# Nanobody substitutions against a mycobacterial C40 family peptidase

The target is a C40 family peptidase from Mycobacterium.

Target sequence: YRWGAAGPDAFDCSGLVVWAYAQIGTALPHSSQALARGGQPIARANLEPGDVVVYYRAATHVGLYSGDGMVIHASTPGRPVVEVPIDAAGPYNQARRY

Starting nanobody (VHH), numbered sequentially like the target: QVQLVQSGGGLVQAGGSLRLSCAASVRDLEDYVSGWYRQAPGKQRELVADIYFGDYPYYADSGKGRFTISRDNAKNTVYLQMNRLKPEDTAVYYCHAFDPEYRGPEAWGQGTQVTVSS

All structures and binding effects described here come from computation, and none has been measured in a laboratory.

Candidate 1. The substitution F98→L is made in CDR3 of the starting nanobody. Predicted binding is stronger. F98 lies against target S75, T76 and R79, whereas the smaller leucine keeps only R79. Binder Y37 loses its contact with R79, but the backbone of binder P100 gains a hydrogen bond to target Y56, and binder Y102 reaches target H61 and S75. Removing the ring may let CDR3 settle more favorably. This becomes the working design.

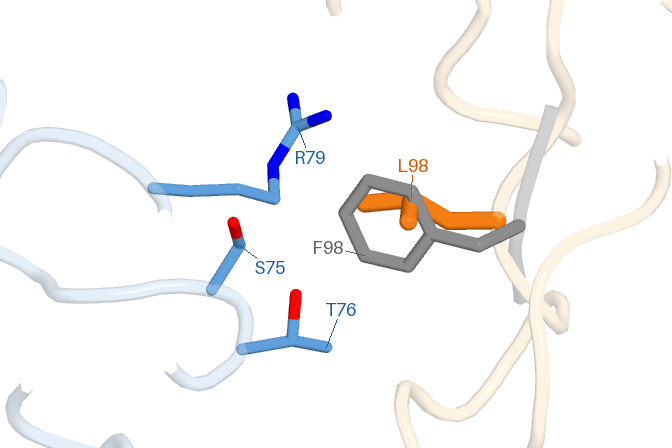
F98→L beside target S75, T76 and R79, with the old side chain gray, the new one orange and target residues blue. The close-ups each come from a single predicted structure, whose polar contacts are dashed; a bond that most other predictions lack is treated as absent in the text.

Candidate 2. F53→I in CDR2 is combined with L98→Y and E101→M in CDR3. The candidate comes out far behind in the prediction and cannot be placed reliably on the target. In the working design, F53 covers target A88, A89 and G90 and makes a backbone hydrogen bond with A88, while L98 touches target R79 and E101 touches target Y56. Branching near the backbone at 53, renewed bulk at 98 or the lost charge at 101 could each be responsible. None is kept.

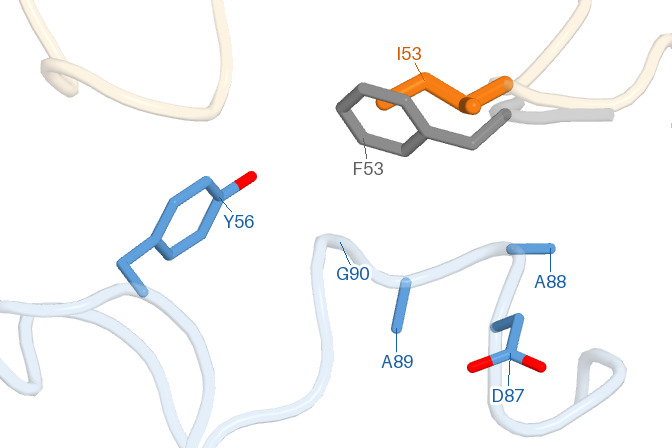
F53→I near target Y56, D87, A88, A89 and G90.

Candidate 3. Binder Y56→M, in CDR2, is tested alone. Predicted binding is much weaker, with no dependable model of the complex. The tyrosine rests on a hydrophobic patch formed by target V84, P85 and A88. Methionine is hydrophobic too, but narrow and flexible, which suggests that hydrophobicity alone is insufficient and the shape of tyrosine matters. The working design is unchanged.

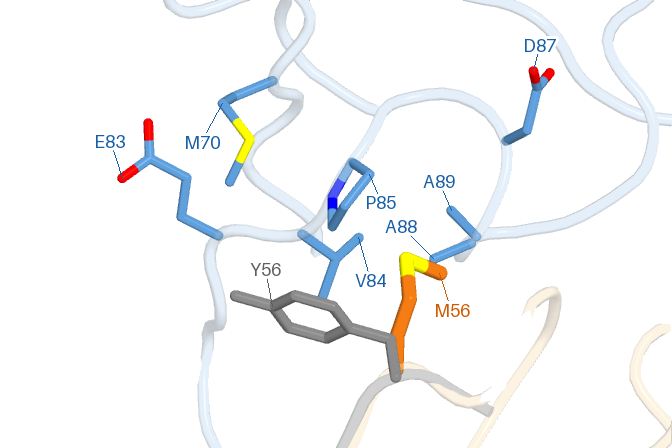
Binder Y56→M, laid onto the earlier design's pose, near target V84, P85 and A88.

Candidate 4. CDR2 receives F53→P, Y56→D and Y58→W. The result is a far poorer predicted binder whose position on the target is uncertain. Proline restricts the backbone where it bonds to target A88, aspartate brings charge to the V84 and P85 patch, and tryptophan enlarges the ring that lies over target P80 and V82. Losing binder Y56 may be enough, given candidate 3, but the effects cannot be separated. All are dropped.

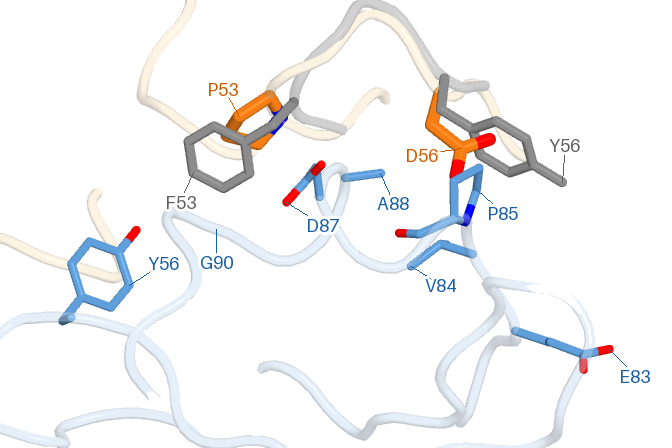
Binder F53→P and Y56→D, laid onto the earlier design's pose, near target V84, P85, A88 and G90.

Candidate 5. V33→Y in CDR1 accompanies F53→L in CDR2 and D99→N in CDR3. The predicted effect is positive. V33 only grazes target R79, whereas tyrosine sits against target H73, S75 and A89 and forms hydrogen bonds with H61 and the A89 backbone. L53 keeps the backbone bond to target A88 and contact with A88 and G90, but gives up A89. Position 99 has no lasting contact in either form. The pose shifts, and binder L98 loses its contact with R79, P100 its bond to target Y56, and Y102 its contact with H61. A ring with a polar tip suits this mixed surface, so Y33 is a plausible source of the gain, though it is not tested alone. All three substitutions enter the working design.

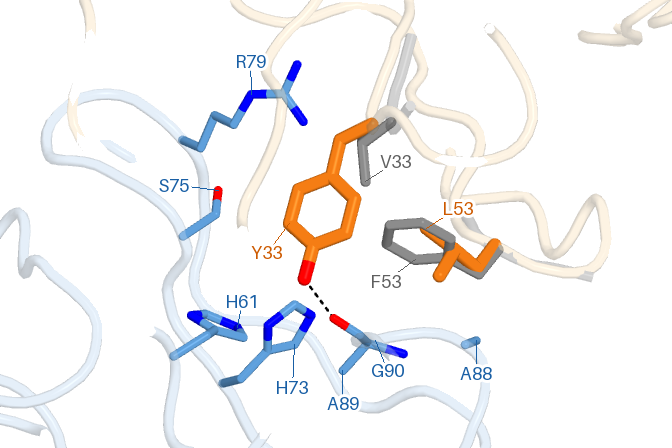
F53→L and V33→Y among target H61, H73, S75, A88, A89 and G90.

Candidate 6. Y33→K in CDR1 is paired with P100→F in CDR3. This candidate is expected to be a much weaker binder, and no reliable binding position emerges. Lysine lacks the ring and hydroxyl with which Y33 engages target H61, H73, S75 and A89. Phenylalanine replaces a rigid proline that touches target Y56. Removing the well-connected tyrosine is a likely cause, although the pairing leaves this open. Neither is retained.

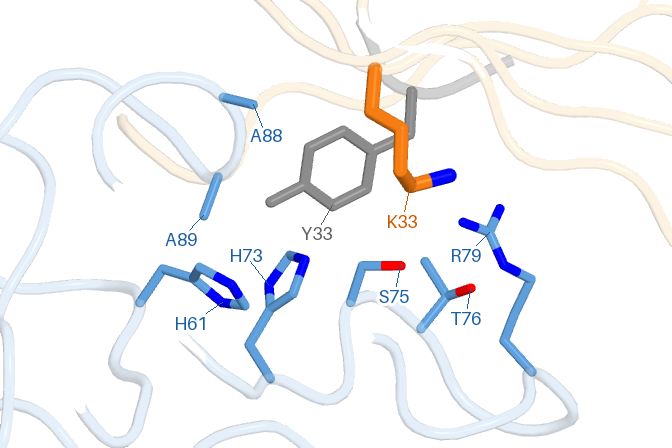
Y33→K near target H61, H73, S75 and A89.

Candidate 7. The only substitution is Y58→E in CDR2. Predicted binding is weaker. The tyrosine covers target P80 and V82 and forms a hydrogen bond with the backbone of target G4. Glutamate loses these interactions and merely brushes target E83. A charged chain is probably a poor cover for proline and valine, especially beside another acid. Y58 stays.

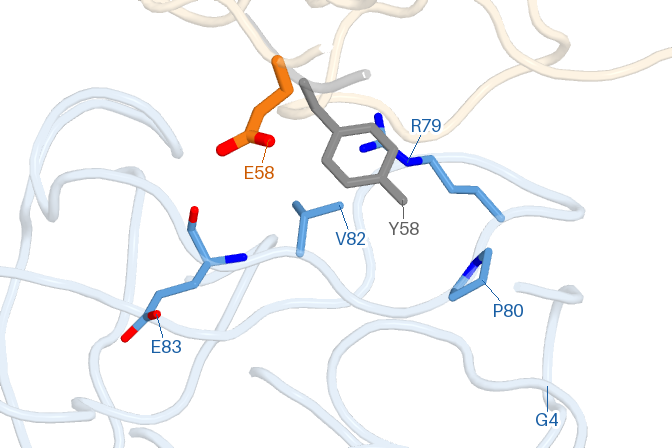
Y58→E near target G4, P80, V82 and E83.

Candidate 8. H96→D, P100→F and E106→T all alter CDR3. Predicted binding is essentially unchanged. At 96, a hydrogen bond to target R79 becomes a salt bridge, while 106 loses its salt bridge to R79 and only skims target T76. F100 keeps contact with target Y56, adds H61 and S75, and bonds through its backbone to T60. Binder E101 loses its own backbone bond to T60, and binder D50 gains close contact with R79. These exchanges may cancel out. Since F100 is tolerated here, Y33→K looks the likelier problem in candidate 6. The working design remains candidate 5.

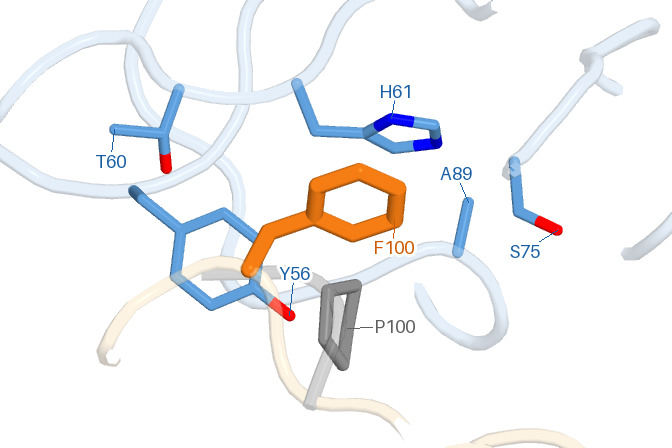
P100→F beside target Y56, T60, H61 and S75.

Candidate 9. CDR2 takes L53→F, Y56→R and Y58→F. The predicted effect is strongly negative, and the model finds no trustworthy docking arrangement. F53 was compatible with target A88 and G90 in earlier designs, and F58 keeps a ring, though without a hydroxyl to bond with target G4. Arginine over the nonpolar target V84, P85 and A88 is the most drastic change and the main suspect. The set is discarded.

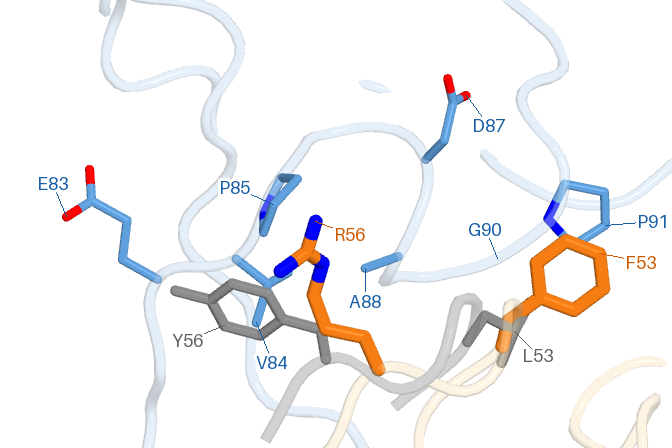
Binder L53→F and Y56→R near target V84, P85, A88 and G90.

Candidate 10. D50→G and Y56→K are made together in CDR2. The candidate falls far behind in the prediction, with its placement unresolved. Glycine removes the side chain that forms a salt bridge with target R79, and lysine swaps the ring over target V84, P85 and A88 for a flexible, charged chain. Either could contribute, and the working design keeps both original residues.

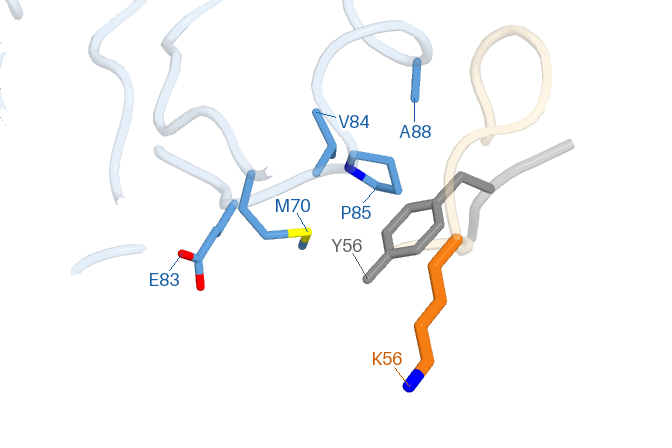
Binder Y56→K, laid onto the earlier design's pose, near target E83, V84, P85 and A88.

Candidate 11. D28→N in CDR1, D50→Q in CDR2 and P100→L in CDR3 are combined. This is a better predicted binder. Position 28 has no persistent contact before or after. Q50 replaces the salt bridge to target R79 with a hydrogen bond and close packing, and framework residue Y37 also bonds to R79. L100 extends proline's contact with target Y56 to H61 and S75 and, having the backbone NH that proline lacks, can bond to T60. Binder R103 gains a hydrogen bond to target S32 and contact with T60, while binder L98 loses T76. F100 made similar contacts without a net gain, so position 100 cannot simply take the credit. The candidate becomes the working design.

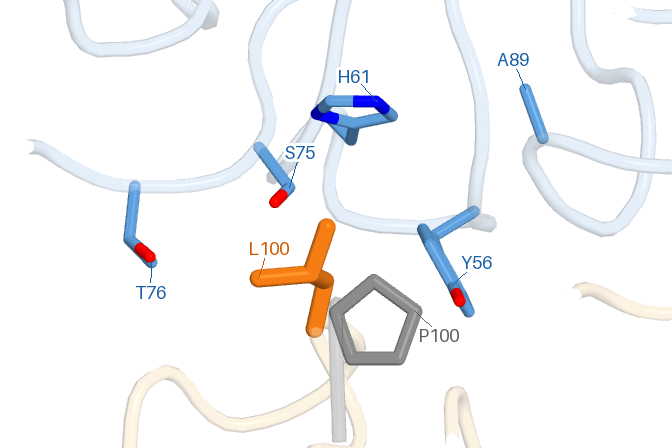
P100→L beside target Y56, H61 and S75.

Candidate 12. Q50→W, Y52→Q and L53→V change CDR2. Predicted binding is much weaker. W50 touches target R79 and V82 but loses the hydrogen bond to R79. Y52 spans target H73, V82, V84 and A88, whereas glutamine offers only a hydrogen bond to H73. V53 keeps the backbone bond to A88 and contact with G90, but no longer rests against A88. Binder Y33 also loses its bond to target H61, although binder L98 regains T76. Uncovering the hydrophobic surface under Y52 probably contributes to the loss. Nothing is carried forward.

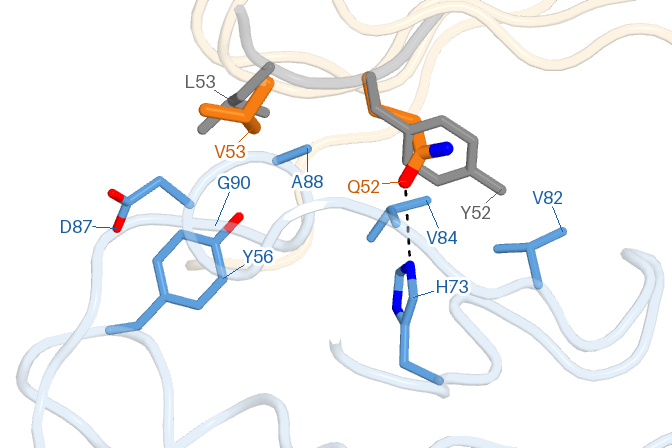
Y52→Q and L53→V near target H73, V82, V84, A88 and G90.

Candidate 13. Binder Y56→W in CDR2 joins E101→P and R103→K in CDR3. The candidate is a far poorer predicted binder. Tryptophan still covers target V84 and P85 but misses A88. P101 touches target Y56, as glutamate does. K103 loses arginine's hydrogen bonds to target S32 and the T60 backbone and makes no lasting contact. Binder L100 also loses target Y56 and its bond to T60. The damage seems spread over both loops, so tryptophan cannot be judged separately. Candidate 11 remains the working design.

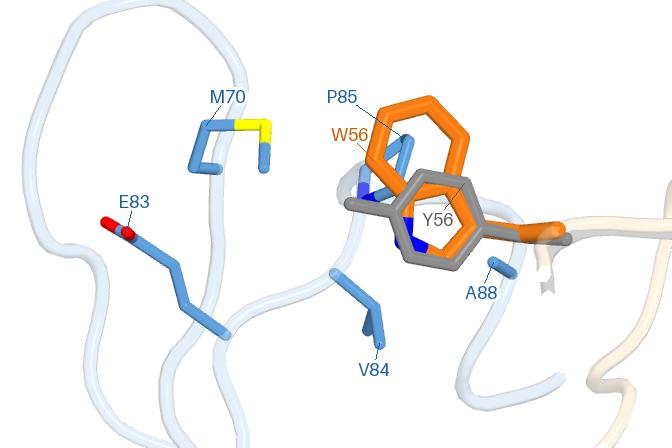
Binder Y56→W near target V84, P85 and A88.

Candidate 14. L53→A and Y56→V in CDR2 come with L98→D in CDR3. Binding is predicted to be much weaker, and the complex has no convincing arrangement. Alanine and valine leave less side chain to cover target V84, P85, A88 and G90. Aspartate adds charge where L98 lightly touches target S75, T76 and R79. Reduced hydrophobic coverage is a reasonable but unconfirmed explanation. None is adopted.

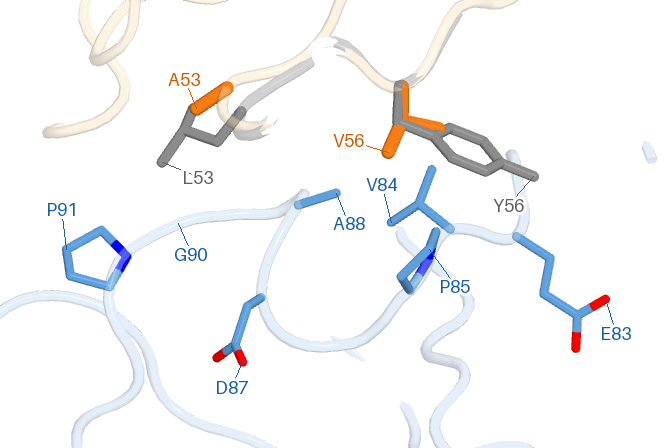
Binder L53→A and Y56→V, laid onto the earlier design's pose, near target V84, P85, A88 and G90.

Candidate 15. H96→T and E106→S are made in CDR3. The candidate comes out ahead in the prediction. Threonine preserves histidine's hydrogen bond to target R79, and serine adds another where glutamate only grazes target T76. Binder Y37 moves its hydrogen bond from R79 to the backbone of target G78, and binder L98 gains contact with T76. Binder R103 loses its bond to the T60 backbone. Short hydroxyl side chains may fit around the arginine more easily. Both enter the working design.

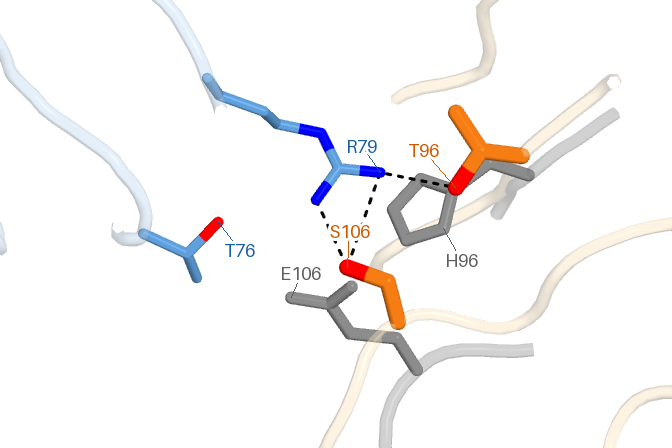
E106→S and H96→T beside target T76 and R79.

Candidate 16. G54→Q and Y58→H in CDR2 are combined with G104→M in CDR3. The prediction is about level with the working design. Q54 reaches target D87, where glycine has no lasting contact. H58 keeps target V82 but loses P80, and position 104 has no regular contact in either form. The small gain and loss may offset each other. These substitutions are not kept.

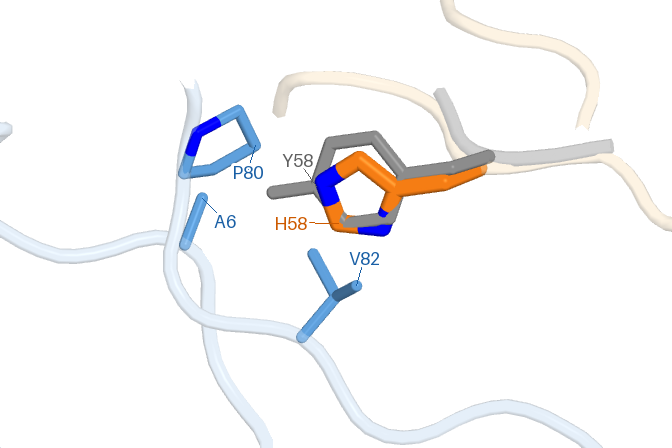
Y58→H near target A6, P80 and V82.

The best design overall is candidate 15, with a confidently modelled interface and far stronger predicted binding than the starting nanobody. It carries D28→N, V33→Y, D50→Q, F53→L, H96→T, F98→L, D99→N, P100→L and E106→S.

Final sequence: QVQLVQSGGGLVQAGGSLRLSCAASVRNLEDYYSGWYRQAPGKQRELVAQIYLGDYPYYADSGKGRFTISRDNAKNTVYLQMNRLKPEDTAVYYCTALNLEYRGPSAWGQGTQVTVSS

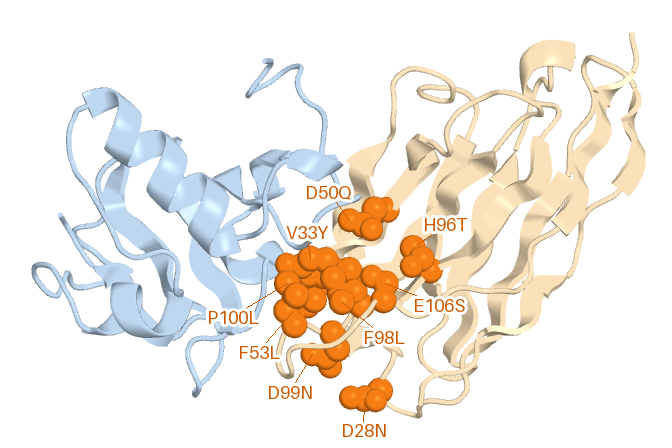
The final complex, with the target pale blue, the binder pale orange and side chains that differ from the start as orange spheres.

Against this target, the predictions favor aromatic coverage of the surface from P80 to A88. Binder Y52 spans target H73, V82, V84 and A88, binder Y56 covers V84 and P85, and binder Y58 covers P80 and V82, with framework L47 also on P80. Every candidate that replaces binder Y56 falls far behind, although only methionine is tested alone. At 58, glutamate is unfavorable, while histidine is tolerated in combination.

The predictions also favor a binder tyrosine at 33, able to bond with target H61 and A89, and leucines at 53, 98 and 100. The backbone hydrogen bonds from binder 53 to target A88 and from binder 100 and 101 to target T60 appear worth preserving, as does the reach of binder R103 to target S32. Target R79 does not seem to need an acidic partner, since the best design surrounds it with the neutral hydrogen-bonding side chains Q50, T96 and S106. The main things to avoid, on these predictions, are charged or smaller replacements for binder tyrosines 33, 52 and 56, and an acid at 58.